Side-chain changes in a nanobody against a Chloroflexota carrier domain

The target is a carrier domain-containing protein from Chloroflexota: MTAKVIEQFILDDLLLGMRQDPIAPDESLISSGILDSLALLRLITFLEERFGIAIEDHEVMQENFETIARMEAFVAAKQPA

The starting nanobody, numbered sequentially along its chain, is: QVQLQESGGGLVQAGGSLRLSCTTSGLTPGQIALSWFRQAPGEEREFVGAIDLSTGRTDYADSVKGRFTISRDNAKNTFYLQMNSLKTEDTAVYYCAALSLDRSDGGSISLYWGQGTQVTVSS

Structure prediction before any mutation:
Amino acid sequence: MTAKVIEQFILDDLLLGMRQDPIAPDESLISSGILDSLALLRLITFLEERFGIAIEDHEVMQENFETIARMEAFVAAKQPA
Amino acid sequence: QVQLQESGGGLVQAGGSLRLSCTTSGLTPGQIALSWFRQAPGEEREFVGAIDLSTGRTDYADSVKGRFTISRDNAKNTFYLQMNSLKTEDTAVYYCAALSLDRSDGGSISLYWGQGTQVTVSS
Repeated sequence: MTAKVIEQFILDDLLLGMRQDPIAPDESLISSGILDSLALLRLITFLEERFGIAIEDHEVMQENFETIARMEAFVAAKQPA
Repeated sequence: QVQLQESGGGLVQAGGSLRLSCTTSGLTPGQIALSWFRQAPGEEREFVGAIDLSTGRTDYADSVKGRFTISRDNAKNTFYLQMNSLKTEDTAVYYCAALSLDRSDGGSISLYWGQGTQVTVSS
């Protein structure tokens, strides 16, 4: 559910139809070059708004956003229990 | 080290124009997106627009497309938000931000914010 929401935003809003294939949960997005700095900025903003979380500057790191699976885990950890 | 400073905010009548400036210092070379955000009282921070420094590509929120334009002066390390046809709903504190991505060491990411400048649009 969270992972599908993130995938859809990346495909529709960041890649704008340039990619039609699904994004695997463990697919590298940052080091692969799929997401550039502008796309990553938009993604961080989307995660905050869509999931009601606050992402602190020190949390903006590759470990948290490299893959959809990592973003899903990060979002789950930031949301209230 | 890294500093972003906004300026140019103020009071303007609806339909008017205003240009915000963001002066940057201390940014290391790399893939950099420079951006504007805004936040009205009691609201969440909203994306306004951004420019990728390496490609010059821009992106804008739908609410400001056609009215706001981002530009830059590389000689002064400054980028601008030109705001035209202002509406009362544009009233907010405007922040500039920089996202730096360095792929040479596994994708280091850094995000920096300015302190904000108030824009008030009166009817």

All structures and binding effects described here come from computation rather than measurement.

With the starting design as the baseline, isoleucine in place of Gly106 keeps predicted affinity about level. The backbone of this CDR3 glycine hydrogen bonds to target Gln62, whereas isoleucine only grazes that residue, suggesting that the bond is dispensable. The starting sequence remains the working design.

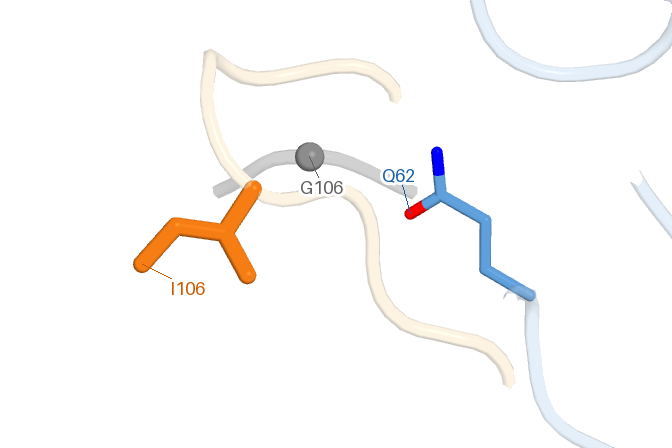
Isoleucine in place of Gly106 near target Gln62, with the old residue gray, the new one orange and the target's residues blue. In every panel, a dashed line is a polar contact in that particular model; the text follows the consensus of the predictions, so the two can differ.

Arginine in place of Gln31 is neutral with respect to predicted affinity. In CDR1, glutamine rests against target Asp36, while arginine hydrogen bonds to the backbone of target Ile30 and, through its own backbone, to Ser37. Binder Arg103 meanwhile loses its bonds to the backbone of target Ile30 and Leu35, so gains and losses may cancel. Gln31 stays.

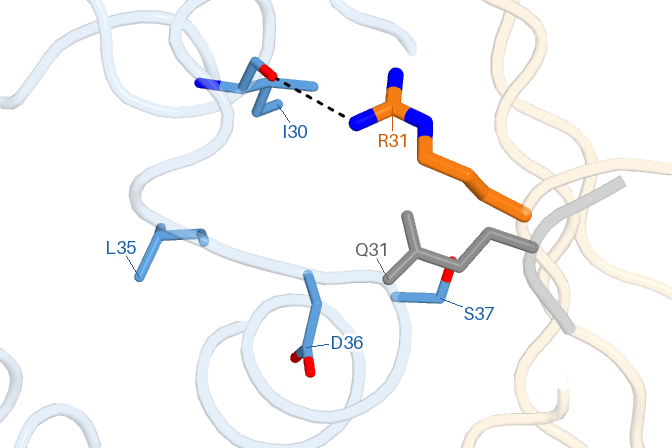
Arginine in place of Gln31, with target Ile30, Leu35, Asp36 and Ser37.

Valine in place of Gln31, valine in place of Ala50, glutamate in place of Arg57 and lysine in place of Arg103 together count as a large loss for predicted binding. The variant cannot be placed reliably on the target. Binder Arg57 forms a salt bridge with target Asp36, which glutamate would be expected to repel, and lysine may not reproduce the backbone bonds of Arg103. No single change can be blamed, and none is kept.

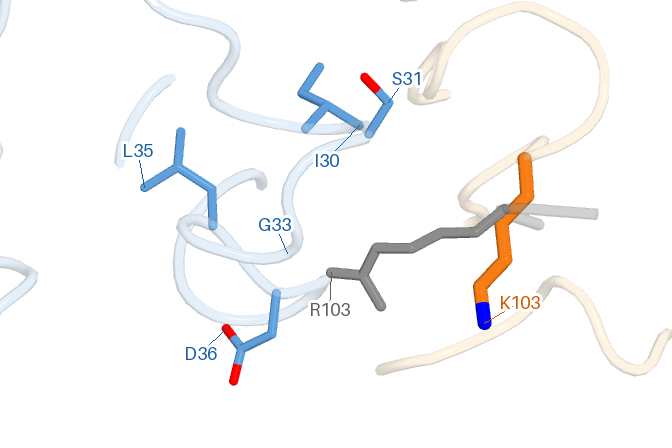
Lysine in place of Arg103, laid onto the earlier design's pose, with target Ile30, Ser31, Gly33, Leu35 and Asp36.

One would expect the variant with tyrosine in place of Ala50 to bind more weakly than the working design. This CDR2 alanine lightly touches target Leu38 and Leu41, and with tyrosine no dependable binding arrangement emerges. The space probably cannot hold an aromatic ring, and alanine is retained.

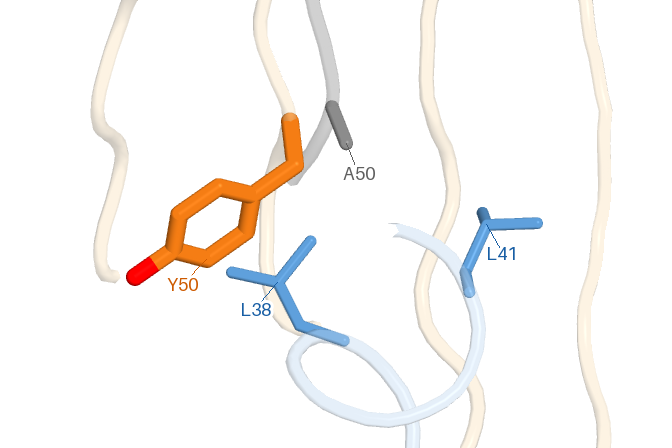
Tyrosine in place of Ala50, with target Leu38 and Leu41.

Relative to the working design, asparagine in place of Gly107 raises predicted affinity. Glycine only skims target Gln62, but asparagine lies against both Gln62 and Ile30. Its side chain plausibly adds contact surface to CDR3 while remaining polar enough to tolerate solvent. Asn107 enters the working design.

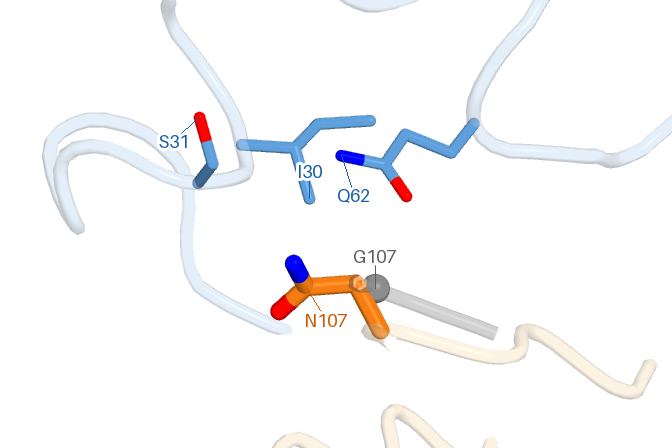
Asparagine in place of Gly107, with target Ile30, Ser31 and Gln62.

Aspartate in place of Ser35 greatly reduces predicted affinity. This CDR1 serine is at the limit of contact with target Leu41, and aspartate presses against it. The likely cost is a charged group that gives up water and finds only a hydrocarbon partner. The change is dropped.

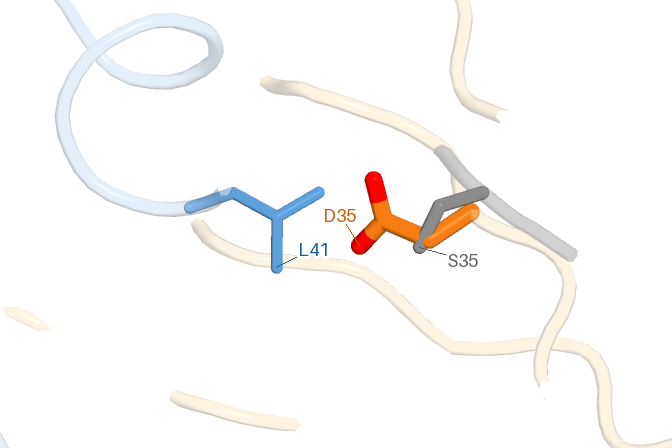
Aspartate in place of Ser35, beside target Leu41.

Tyrosine in place of Leu101 is a major setback for predicted binding. In CDR3, leucine contacts target Ile30 and Asp36, and tyrosine keeps only Ile30. Binder Ala33 also loses its backbone hydrogen bond to target Ser37, and binder Arg103 its bonds to the target backbone. The ring appears to displace neighbouring parts of the interface, and it is not adopted.

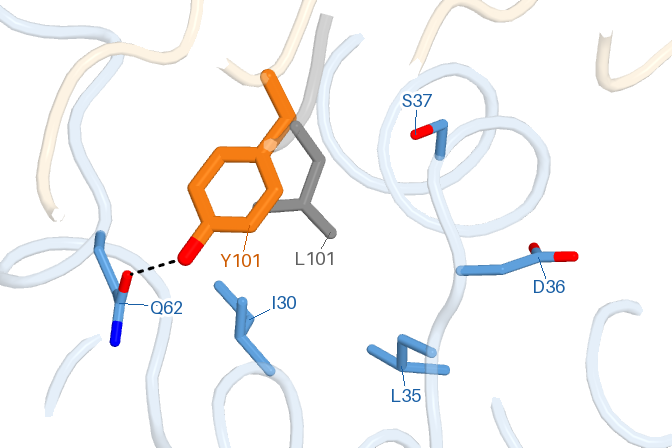
Tyrosine in place of Leu101, with target Ile30, Leu35, Asp36, Ser37 and Gln62.

The variant with histidine in place of Leu111 is expected to bind more weakly. Leucine, late in CDR3, brushes target Asp57 and Val60, and histidine just as faintly reaches Leu41 and Asp57. Despite small gains elsewhere, binder Leu99 loses its packing with target Leu40. Histidine seems to disturb hydrophobic contact without finding a firm polar partner, so leucine stays.

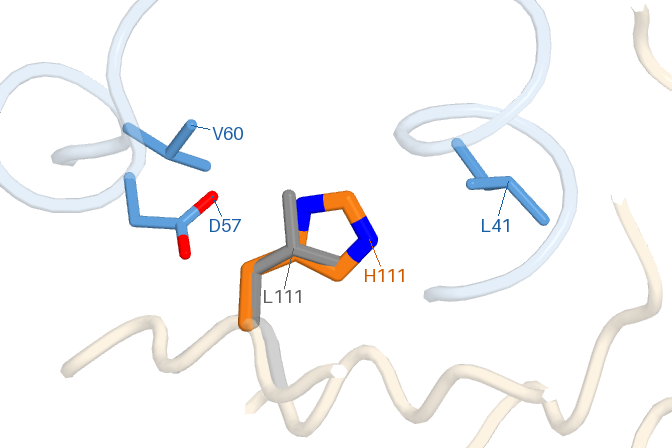
Histidine in place of Leu111, with target Leu41, Asp57 and Val60.

Against the same baseline, phenylalanine in place of Leu101 sharply lowers predicted affinity. It preserves leucine's contacts and adds target Ser37 and Leu40, but binder Ala33 again loses its bond to Ser37, and binder Asn107 leaves target Gln62. Since both aromatic residues fare badly, the ring itself, more than tyrosine's hydroxyl, is the probable difficulty. The working design is unchanged.

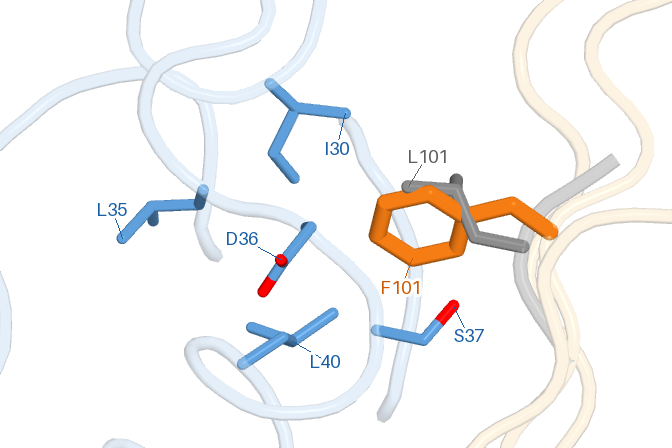
Phenylalanine in place of Leu101, with target Ile30, Leu35, Asp36, Ser37 and Leu40.

Combining asparagine in place of Ala33, glutamate in place of Arg57, glycine in place of Leu99 and isoleucine in place of Arg103 greatly reduces predicted affinity. No trustworthy complex is obtained. The set removes the side chains that pair with target Asp36, cover Leu40 and Leu41, and bond to the target backbone, while enlarging a residue that sits against target Ser37 and Leu38. Any of these could matter, and all are discarded.

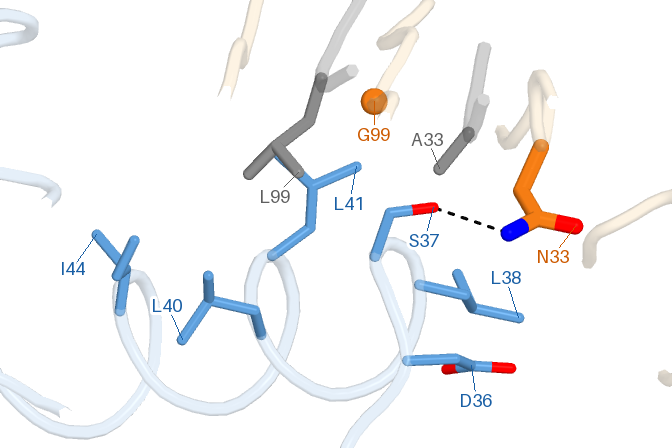
Asparagine in place of Ala33 and glycine in place of Leu99, with target Asp36, Ser37, Leu38, Leu40, Leu41 and Ile44.

Proline in place of Ala33, asparagine in place of Ser35, leucine in place of Ala50 and valine in place of Ile109 amount to a heavy loss for predicted binding. The binding geometry is again uncertain. Proline lacks a backbone hydrogen to donate, binder positions 35 and 50 grow beside target Leu41, and valine offers less surface to target Leu40, Val60 and Met61. These possible causes cannot be separated, and the set is rejected.

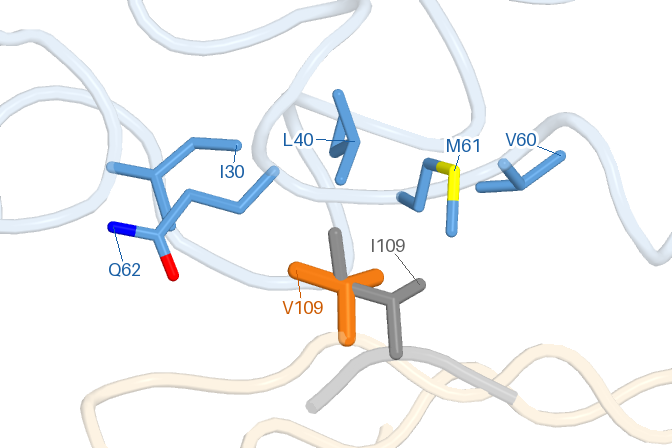
Valine in place of Ile109, with target Ile30, Leu40, Val60, Met61 and Gln62.

One would expect the variant with leucine in place of Asp52 to bind about as tightly as the working design. Both residues contact target Leu38 from CDR2, and leucine removes a negative charge close to target Asp36. Binder Gln31 also gains hydrogen bonds to target Ser37. These contacts do not explain the lack of improvement, and Asp52 stays.

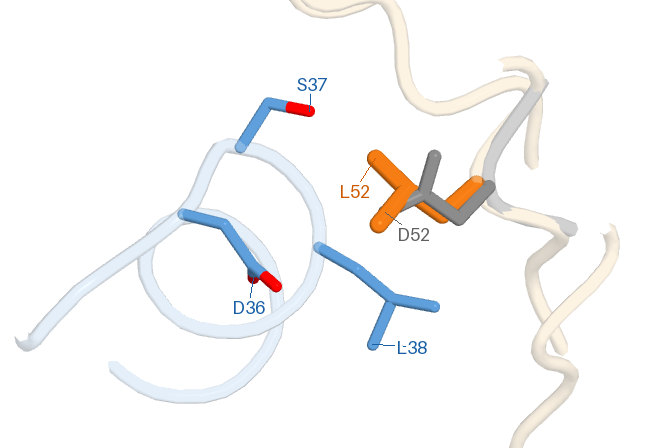
Leucine in place of Asp52, with target Asp36, Ser37 and Leu38.

Compared with the working design, isoleucine in place of Ser35 lowers predicted affinity. It packs against target Leu41 more fully than serine does, and binder Gln31 and Phe47 gain contacts, but binder Ala33 loses its bond to target Ser37 and binder Arg57 leaves target Leu38. As aspartate does worse still, the position appears to have little spare room and even less tolerance for negative charge. Serine is kept.

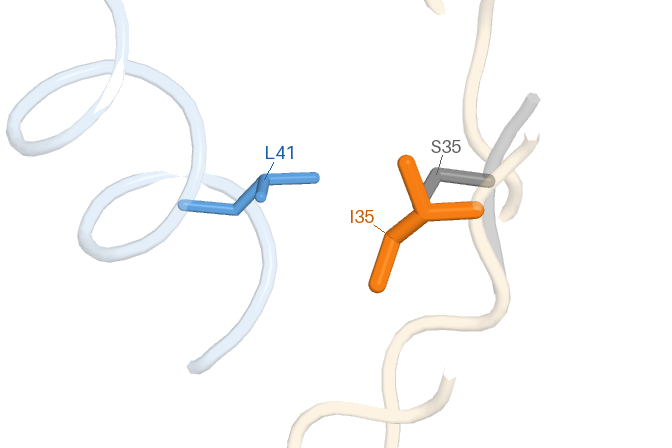
Isoleucine in place of Ser35, beside target Leu41.

Arginine in place of Leu111 enhances predicted affinity. Where leucine makes only glancing contact, arginine forms a salt bridge with target Asp57, hydrogen bonds to the backbone of Ile55 and lies along Val60. Its length and dependable positive charge probably supply what histidine lacks at this acidic patch. Arg111 joins Asn107 in the working design.

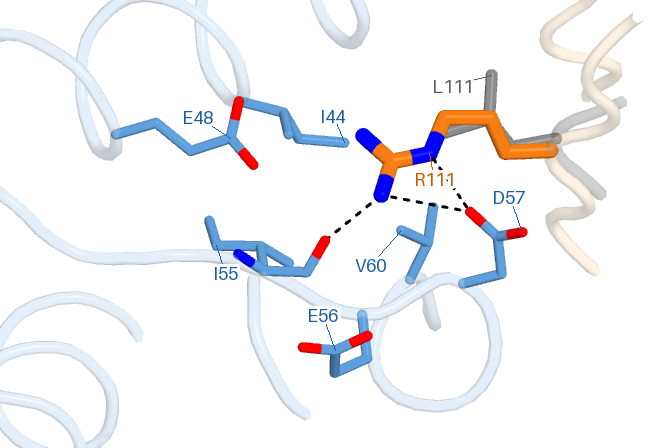
Arginine in place of Leu111, with target Ile44, Glu48, Ile55, Glu56, Asp57 and Val60.

In this new background, leucine in place of Asp52 is neutral for predicted binding. It exchanges the like-charge approach to target Asp36 for packing on Leu38, while small gains and losses occur in CDR1 and CDR3. The repulsion apparently costs little, and the change is not carried forward.

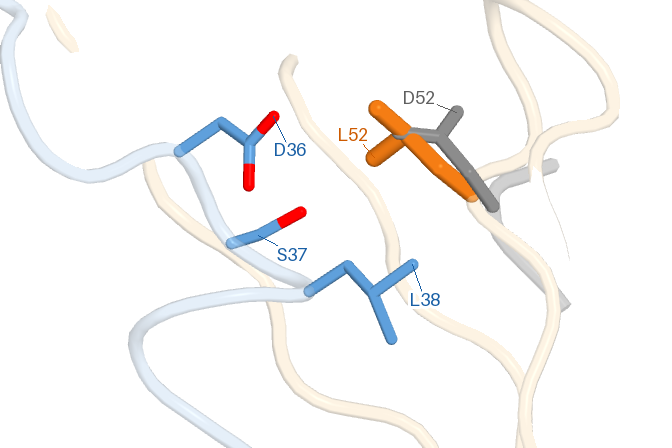
Leucine in place of Asp52 in the Arg111 background, with target Asp36, Ser37 and Leu38.

The variant with tyrosine in place of Ala33, tryptophan in place of Asp52, threonine in place of Asn107 and threonine in place of Ile109 is expected to bind far more weakly. It has no well-defined position on the target. The new rings might crowd the surface around target Ser37 and Leu38, and Thr109 would present a hydroxyl to the hydrophobic patch of target Leu40, Val60 and Met61. The individual effects are unresolved, and none of the changes is retained.

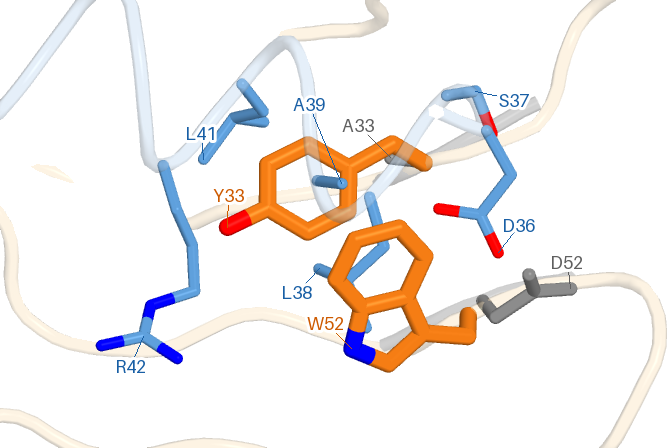
Tryptophan in place of Asp52 and tyrosine in place of Ala33, laid onto the earlier design's pose, with target Asp36, Ser37, Leu38, Ala39, Leu41 and Arg42.

With the working design as the baseline, aspartate in place of Gln31, leucine in place of Asp52, isoleucine in place of Leu101 and leucine in place of Ile109 together raise predicted affinity. Asp31 keeps glutamine's contact with target Asp36 and adds hydrogen bonds to the side chain and backbone of Ser37, whose location at the start of a helix should suit a carboxylate. Leu52 packs against target Asp36 and Leu38, Ile101 extends its contacts to target Ser37 and Leu40, and Leu109 additionally reaches target Ile30. Leu52 is neutral alone and the others are not tested singly, so the gain belongs to the combination, which becomes the working design.

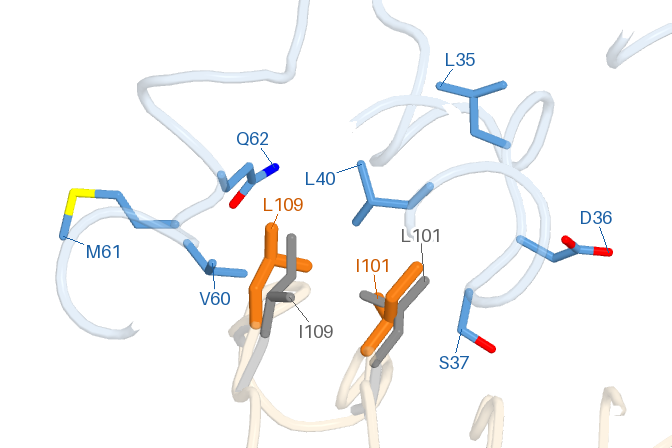
Leucine in place of Ile109 and isoleucine in place of Leu101, with target Leu35, Asp36, Ser37, Leu40, Val60, Met61 and Gln62.

Glutamine in place of Leu52 is neutral with respect to predicted affinity. It keeps the contact with target Leu38 and trades packing on Asp36 for a hydrogen bond to Ser37, while binder Asp31 now sits close to the like charge of target Asp36. The position seems tolerant of both polar and nonpolar residues of moderate size, and leucine remains.

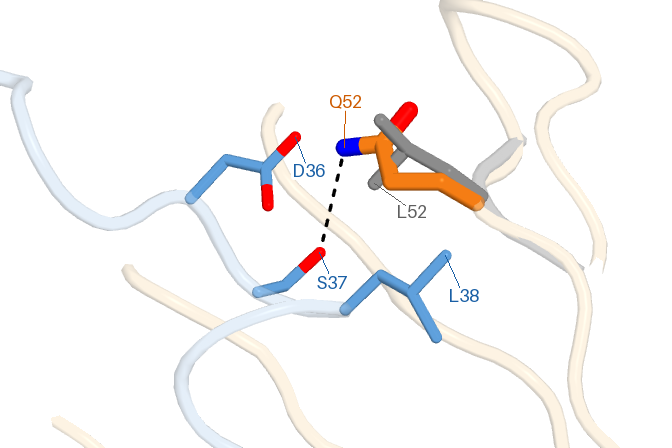
Glutamine in place of Leu52, with target Asp36, Ser37 and Leu38.

The best design carries Asp31, Leu52, Ile101, Asn107, Leu109 and Arg111. It has a confidently modelled interface and is predicted to bind far better than the starting nanobody. Its sequence is: QVQLQESGGGLVQAGGSLRLSCTTSGLTPGDIALSWFRQAPGEEREFVGAILLSTGRTDYADSVKGRFTISRDNAKNTFYLQMNSLKTEDTAVYYCAALSIDRSDGNSLSRYWGQGTQVTVSS

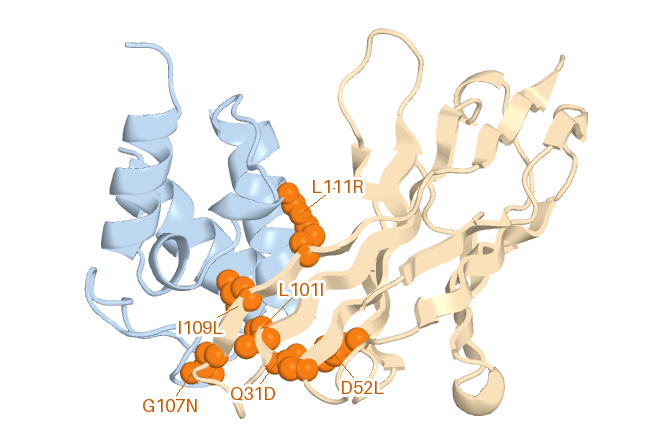
The final complex, with the target pale blue, the binder pale orange and side chains that differ from the start as orange spheres.

For this target, the predictions favor aliphatic side chains at binder positions 99, 101 and 109, covering target Ile30, Leu40, Leu41, Val60 and Met61, with framework Phe37 also against Leu41. Polar partners surround this patch. Binder Arg57 pairs with target Asp36, binder Asp59 with target Arg42, and binder Arg103 with the target backbone, while CDR1 residues 31 to 33 hydrogen bond to target Ser37. The clearest individual gains come from asparagine at binder position 107, near target Ser31 and Gln62, and arginine at 111, which joins framework Trp113 at target Asp57.

The predictions also favor keeping binder positions 35 and 50 small, and probably 33, although it is only changed in combination. Position 52 accepts aspartate, leucine or glutamine. They weigh against aromatic rings at 50 and 101, aspartate or isoleucine at 35, and histidine at 111, and they suggest that extra contact is of little use when it unsettles the neighbouring hydrogen bonds to target Ser37.